# Substitutions in a nanobody against Csm2

The target is the CRISPR system Cms protein Csm2 from Chromatiaceae.

Target sequence: MDLSRVRFGANLEAQLFNEVAQRCAKTISESNQRCNKPSQLRRFYDELLMWVAKVEQAPERFAEYRPFILMLNAKAAYAKGRDLVDANFVALLNHCLRQAEDAKTLGQVKLFLEAFLGFYKAERPREN

Starting nanobody sequence: DVQLVESGGGLVQPGGSLRLSCAASGFTVSSQEMSWFRQAPGKEREFIGAIISNSSLQYYADSEKGRFTISRDNSKNTLYLQMNSLRPEDTAVYYCAAIEIEFRRKRQIEMYWGQGTLVTVSS

Here is the predicted structure of the unmutated complex.
Amino acid sequence: MDLSRVRFGANLEAQLFNEVAQRCAKTISESNQRCNKPSQLRRFYDELLMWVAKVEQAPERFAEYRPFILMLNAKAAYAKGRDLVDANFVALLNHCLRQAEDAKTLGQVKLFLEAFLGFYKAERPREN
Amino acid sequence: DVQLVESGGGLVQPGGSLRLSCAASGFTVSSQEMSWFRQAPGKEREFIGAIISNSSLQYYADSEKGRFTISRDNSKNTLYLQMNSLRPEDTAVYYCAAIEIEFRRKRQIEMYWGQGTLVTVSS
């Protein structure tokens, strides 16, 4: 899976939250129809949202929160071992979370995954 | 009230072993994400590892692979950190933490910390 356009930081590509997110959603929706149900992927986003809220309340405590944010990768790997998500989703999540180095980049990751899930639901619209 | 009390710290020689305990009250250790951190003098608090709620899944920082083991005893409502092959670099105050993740009404994360227990690894 090509993740080279999924980049966060100072200079965001104009299509990051549109074409780039859409292409990731299409690729993952096509990779394994027996896993990656929209509800499974949304669980990771929902937990990330709660960390985003904590970081927004106290950005200076980001270093304290970062290990738990990155632990979402371990939870995704565990879900992959149970055939709930696949290697492409795990790779996307890891690639995004490793770039979340402060409140700003964490917020950009949140916006990207929000856009991704919107497009993902369109790809698998009758699934929970 | 949630309370976490670490114990078992002390002085140990290099190469030795030590088991830390974290006695929990106000919640059940199996129902929360439980973790260990440490903070060496002059350094930031460092994540060691976690045990995920209602599962046997353990997760460790890459730097601690193989020497430290997290476990819990539900009958004693206690979290453990088994430390083997200790080195002077392991000298730190060790903290346990509980992470309560609420998905429904509050949709928030609460973190609870113990007071810490000092481990000194020295000849």
């Amino acid at each position: 899976m090509d993740l080279s356009r999924v980049r966060f930081g100072a200079n965001l590509e104009a299509q990051l939250f549109n074409e780039v997110a859409q292409r990731c959603a299409k690729t993952i929706s096509e990779s394994n129809q027996r896993c990656n149900k929209p509800s499974q992927l949304r669980r990771f986003y929902d937990e990330l949202l709660m960390w985003v809220a904590k970081v927004e309340q106290a950005p200076e405590r980001f270093a304290e929160y970062r290990p738990f944010i990155l632990m979402l990768n371990a939870k995704a790997a565990y879900a992959k071992g149970r055939d709930l998500v696949d290697a492409n989703f795990v790779a996307l999540l890891n690639h995004c979370l490793r770039q979340a180095e402060d409140a700003k980049t964490l917020g950009q990751v949140k916006l990207f995954l929000e856009a991704f899930l919107g497009f993902y639901k369109a790809e698998r619209p009758r699934e929970n | 009230d949630v309370q976490l009390v670490e114990s078992g710290g002390g002085l140990v020689q290099p190469g030795g072993s030590l088991r830390l305990s974290c006695a929990a009250s106000g919640f059940t250790v199996s129902s929360q994400e439980m973790s260990w951190f440490r903070q060496a003098p002059g350094k930031e608090r460092e994540f060691i590892g976690a045990i995920i709620s209602n599962s046997s899944l353990q997760y460790y920082a890459d730097s601690e692979k193989g020497r430290f083991t997290i476990s819990r005893d539900n009958s004693k409502n206690t979290l453990y950190l088994q430390m083997n092959s200790l080195r002077p670099e392991d000298t730190a105050v060790y903290y346990c933490a509980a992470i309560e993740i609420e998905f429904r009404r509050k949709r928030q994360i609460e973190m609870y910390w113990g007071q810490g227990t000092l481990v000194t690894v020295s000849s």

Every structure and effect described here was predicted by computation, and none was measured.

## CDR3 and the target's Asp46 and Trp51

The first variant had leucine in place of Ile99 and tryptophan in place of Arg107, both in CDR3 (numbered sequentially along the chain). It was predicted to bind much more weakly than the starting design, which served as the reference. Ile99 had rested against the target's Trp51 and Phe68, and Arg107 had formed a salt bridge with its Asp46. The variant could not be placed reliably on the target. Either the altered branching or the lost charge could have been responsible, and neither substitution was kept.

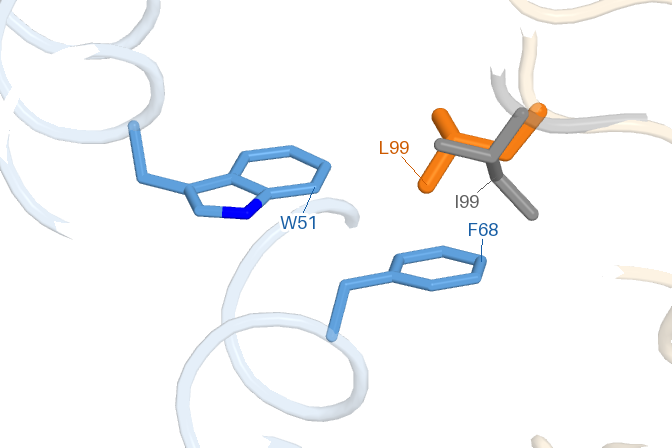
Leucine in place of Ile99, with the old side chain gray, the new one orange, and the target's Trp51 and Phe68 blue. These views use one predicted model apiece and draw its polar contacts as dashes; a bond that most other predictions lack is treated as absent in the text.

## CDR2 and the target's Tyr78

Alanine in place of Leu57 left predicted binding essentially unchanged. The small side chain still met the target's Tyr78, while the binder's Glu33 and Ile52 gained contacts with the target's Met71 and Ala74, respectively. Leucine's bulk therefore seemed dispensable, but the reference stayed as it was.

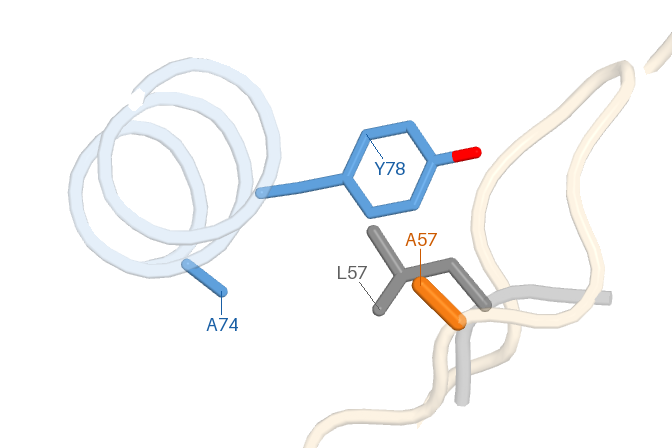
Alanine in place of Leu57, beside the target's Ala74 and Tyr78.

## Around the target's Met50 and Phe68

With arginine in place of Gln108 in CDR3, the nanobody was predicted to bind about as tightly as before. Both side chains only grazed the target's Met50, so the added charge apparently found no partner. Gln108 stayed.

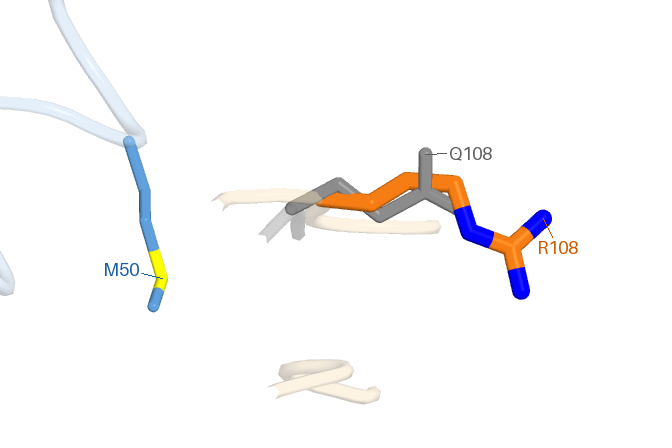
Arginine in place of Gln108, near the target's Met50.

The next variant combined glycine in place of Arg104 with valine in place of Ile109, and predicted binding was again about the same. Position 104 had no stable contact in either form. Valine, like isoleucine, lay against the target's Met50, Trp51 and Lys54 and made a backbone hydrogen bond to that lysine. The binder's Ser35 and Phe47 also gained contact with the target's Phe68, and its Arg107 with the target's Met50, to no evident benefit. The pair was not adopted.

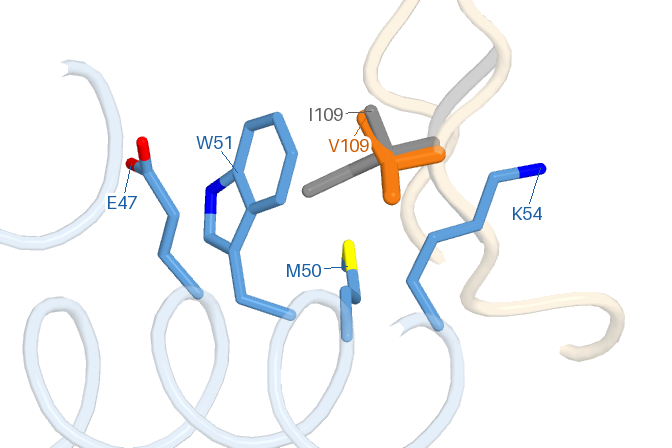
Valine in place of Ile109, among the target's Glu47, Met50, Trp51 and Lys54.

Isoleucine in place of Ser35, in CDR1, sharply reduced predicted binding. Serine had only brushed the target's Phe68, and the variant yielded no dependable model of the complex. A light contact need not mean spare room: the larger, branched side chain may have crowded this spot. Serine was retained.

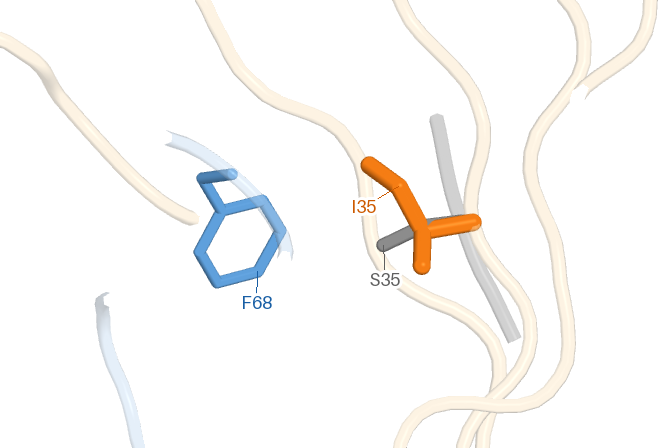
Isoleucine in place of Ser35, next to the target's Phe68.

## CDR3 along the target's Asp46 to Lys54

Tyrosine in place of Phe103 made no appreciable difference to predicted binding. Phenylalanine had lain across the target's Asp46, Glu47 and Met50. Tyrosine kept the Met50 contact and hydrogen-bonded to Glu47, but no longer lay against Asp46. The polar gain may simply have offset the lost packing, and the reference stood.

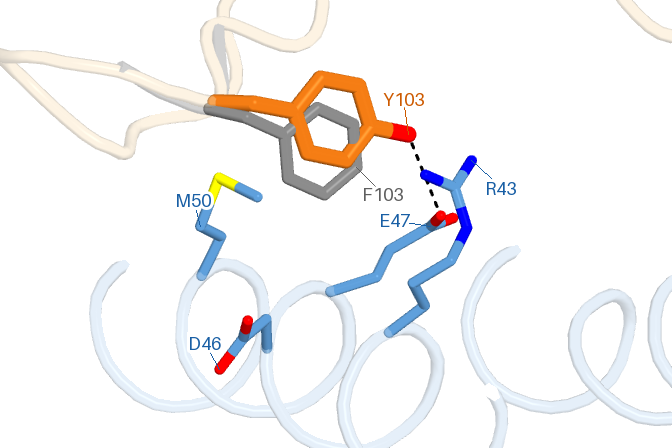
Tyrosine in place of Phe103, with the target's Arg43, Asp46, Glu47 and Met50.

A variant with tyrosine in place of Arg107 was predicted to bind more weakly and was set aside. Arginine had paired with the target's Asp46, whereas the variant had no well-defined bound position. A neutral ring cannot form a salt bridge, so this result, like the earlier one involving tryptophan, suggested that the positive charge mattered.

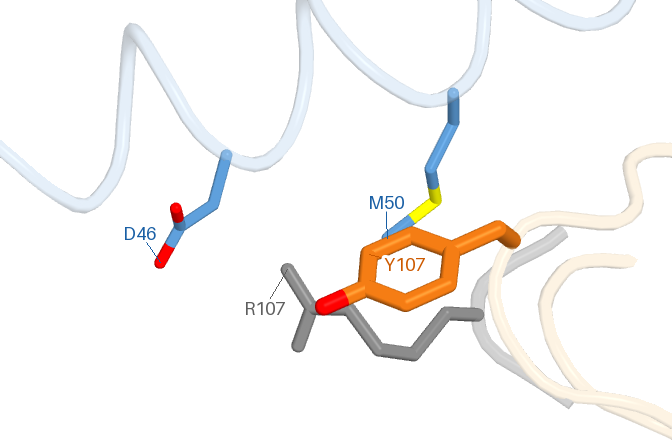
Tyrosine in place of Arg107, near the target's Asp46 and Met50.

Predicted binding was greatly reduced by aspartate in place of Ile109. Isoleucine had nestled among the target's Met50, Trp51 and Lys54, and no trustworthy arrangement emerged for the variant. Burying a carboxylate in largely nonpolar surroundings strips away its water with little compensation, which probably explained the loss. Ile109 remained.

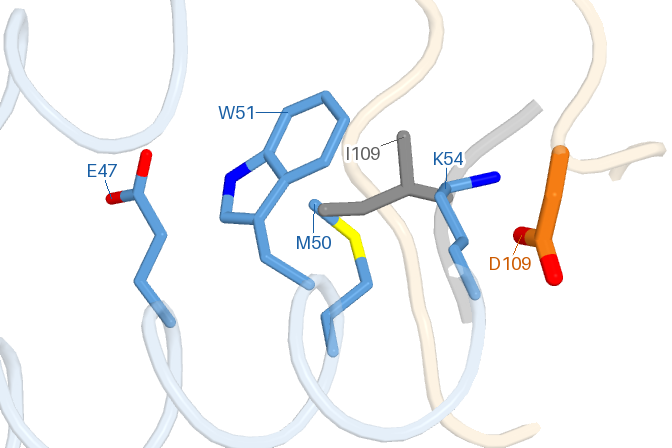
Aspartate in place of Ile109, among the target's Glu47, Met50, Trp51 and Lys54.

Tryptophan in place of Phe103, together with serine in place of Glu110, improved predicted binding, and this variant became the reference. Tryptophan covered the same target residues as phenylalanine had: Asp46, Glu47 and Met50. Position 110 made no lasting contact before or after. The broader ring may have fitted more closely, or removing a negative charge may have helped indirectly, but neither substitution was tried alone.

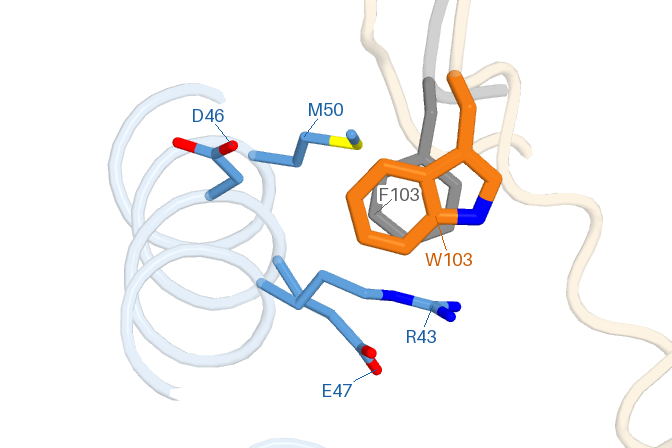
Tryptophan in place of Phe103, with the target's Arg43, Asp46, Glu47 and Met50.

## CDR1 and CDR2 along the target's Met71 to Tyr78

With threonine in place of Ser55 in CDR2, the nanobody was predicted to bind more tightly than the new reference. Serine had scarcely reached the target's Tyr78, whereas threonine settled against it. Threonine keeps the hydroxyl and adds a methyl group, which plausibly supplied nonpolar surface for the aromatic ring. Thr55 was carried forward with Trp103 and Ser110.

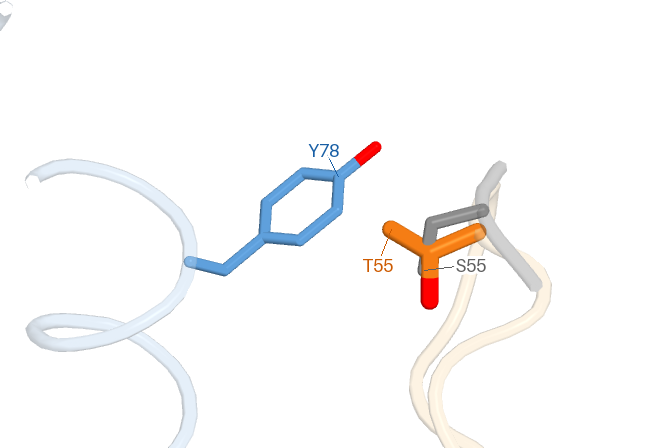
Threonine in place of Ser55, beside the target's Tyr78.

Aspartate in place of Glu33, in CDR1, improved predicted binding further and joined the reference. Both acids formed a salt bridge with the target's Lys75, touched its Met71 and sat near the like charge of its Glu47. Elsewhere, the binder's framework residue Phe47 gained contact with the target's Phe68. The shorter side chain may have let the surfaces settle together, although its own contacts did not explain the gain.

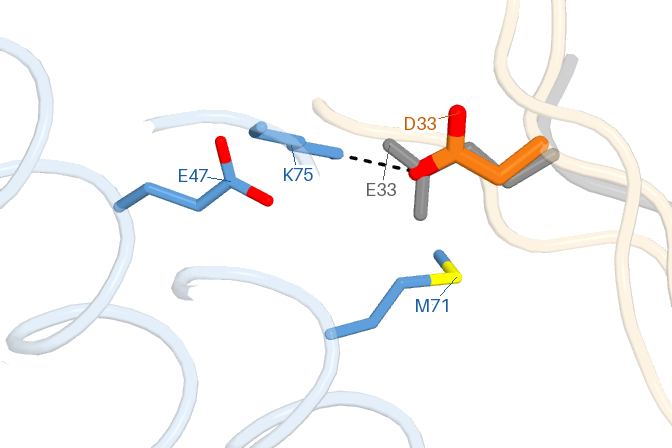
Aspartate in place of Glu33, with the target's Glu47, Met71 and Lys75.

## CDR3 around the target's Met50 and Trp51

The next variant carried valine in place of Ile99 and phenylalanine in place of Ile101, and it was predicted to bind more weakly. Valine preserved the contacts with the target's Trp51 and Phe68, while phenylalanine kept those with its Glu47 and Met50 and added Trp51. The binder's Arg107 reached the target's Met50, but the binder's Phe47 parted from the target's Phe68. New contacts thus did not guarantee a better fit, and both substitutions were dropped.

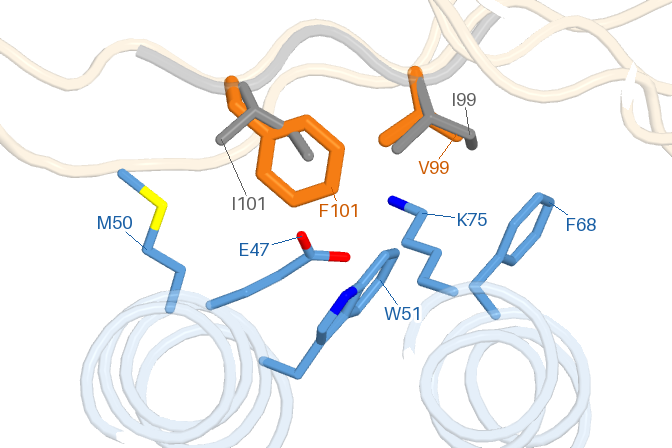
Valine in place of Ile99 and phenylalanine in place of Ile101, with the target's Glu47, Met50, Trp51 and Phe68.

Valine in place of Ile109, this time alone, left predicted binding about level. The contacts with the target's Met50, Trp51 and Lys54 persisted, as did the backbone hydrogen bond. A slightly smaller branched side chain evidently sufficed, though the reference kept isoleucine.

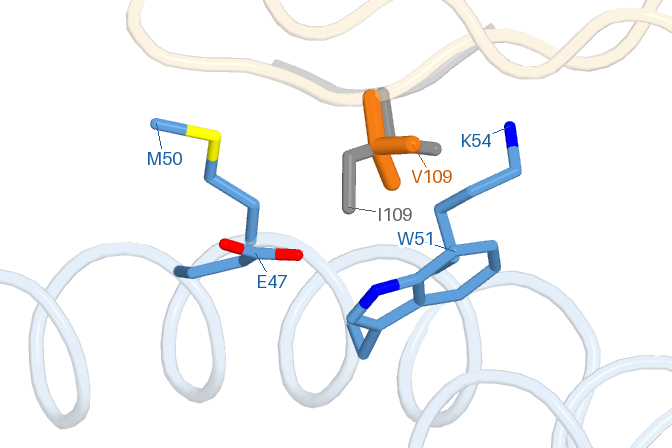
Valine in place of Ile109, beside the target's Glu47, Met50, Trp51 and Lys54.

When phenylalanine in place of Ile101 was paired with valine in place of Ile109, predicted binding was effectively unchanged, and the pair was not kept. The ring again added a contact with the target's Trp51, and valine held the same contacts as isoleucine. Since Phe101 was tolerated here, Val99 became the likelier cause of the earlier reduction, though it was never tested alone.

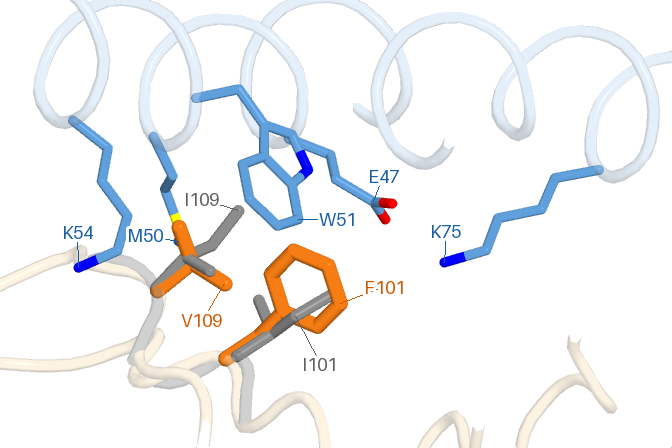
Phenylalanine in place of Ile101 and valine in place of Ile109, with the target's Glu47, Met50, Trp51 and Lys54.

Aspartate in place of Glu102 had little effect on predicted binding. Either acid merely skimmed the target's Met50, so side-chain length appeared unimportant here. Glu102 was retained.

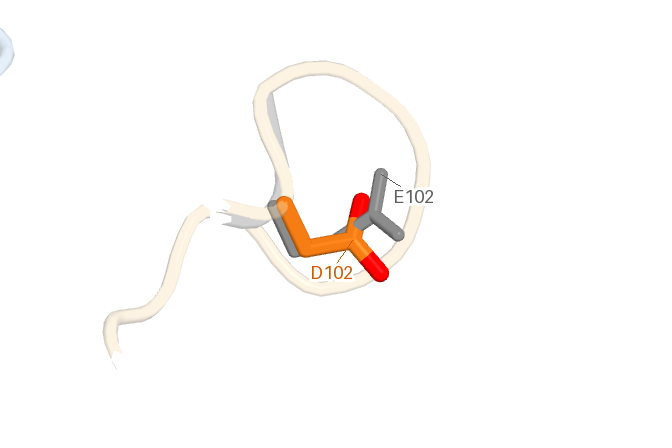
Aspartate in place of Glu102, with no target residue near enough to be drawn.

With phenylalanine in place of Ile109, the nanobody was predicted to bind far more weakly. The ring touched only the target's Met50, giving up Trp51, Lys54 and the backbone hydrogen bond. The disruption also spread through the binder: Arg107 lost its salt bridge, Trp103 left the target's Glu47, and Phe47 left the target's Phe68. The ring was probably too large for the site and displaced the loop. The substitution was discarded.

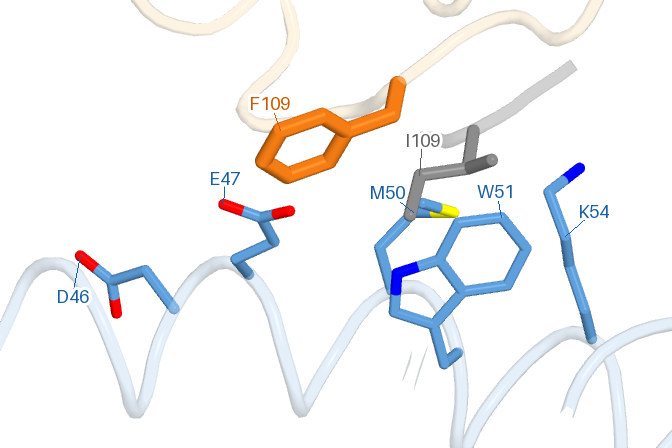
Phenylalanine in place of Ile109, with the target's Asp46, Glu47, Met50, Trp51 and Lys54.

Predicted binding held steady with asparagine in place of Arg105. Neither residue engaged the target consistently, which suggested that this arginine, unlike Arg107, contributed little. The reference did not change.

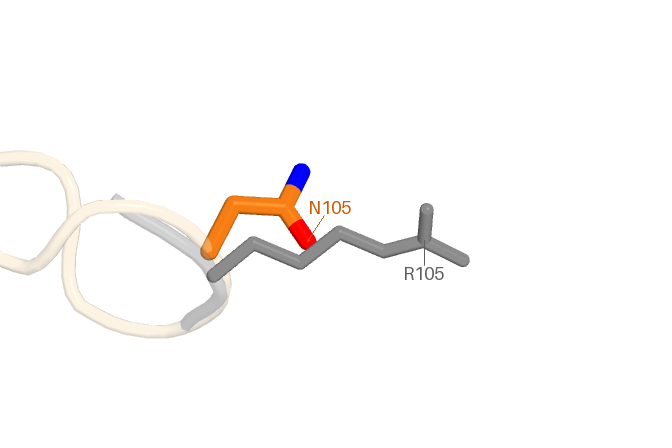
Asparagine in place of Arg105, with no target residue close enough to show.

## The whole interface

The best design had aspartate in place of Glu33, threonine in place of Ser55, tryptophan in place of Phe103 and serine in place of Glu110. It was predicted to bind much more tightly than the starting nanobody, and its interface was modelled with confidence.

Final sequence: DVQLVESGGGLVQPGGSLRLSCAASGFTVSSQDMSWFRQAPGKEREFIGAIISNTSLQYYADSEKGRFTISRDNSKNTLYLQMNSLRPEDTAVYYCAAIEIEWRRKRQISMYWGQGTLVTVSS

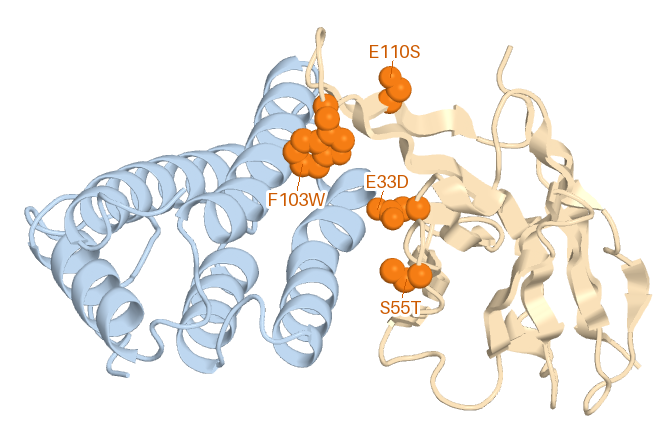
The final complex, with the target pale blue, the binder pale orange and the side chains that differ from the start as orange spheres.

The predictions favored a binder that covers the target's helical face, especially Met50, Trp51, Phe68 and Met71, with closely fitting nonpolar side chains. In CDR3, Ile99, Ile101, Ile109 and Met111 supplied much of that surface. The framework's Phe37 and Phe47 met the target's Phe68, and CDR2's Ala50, Ile52 and Tyr59 met its Met71, although these residues and Met111 were never varied.

Around that core, the predictions favored arginine at binder position 107 for the target's Asp46, the shorter acid at 33 for its Lys75, and threonine at 55 for its Tyr78. Binder position 103 accepted each aromatic ring tried, with tryptophan alongside Ser110 faring best. Position 109 called for a compact, branched hydrophobe, either isoleucine or valine, while 57, 101, 102, 104, 105 and 108 tolerated the substitutions tried without a gain.

The predictions argued against a negative charge or a large ring at 109, a bulky replacement for Ser35, and an aromatic residue at 107. They also favored leaving Ile99 alone, with less certainty, because both variants that replaced it carried a second substitution.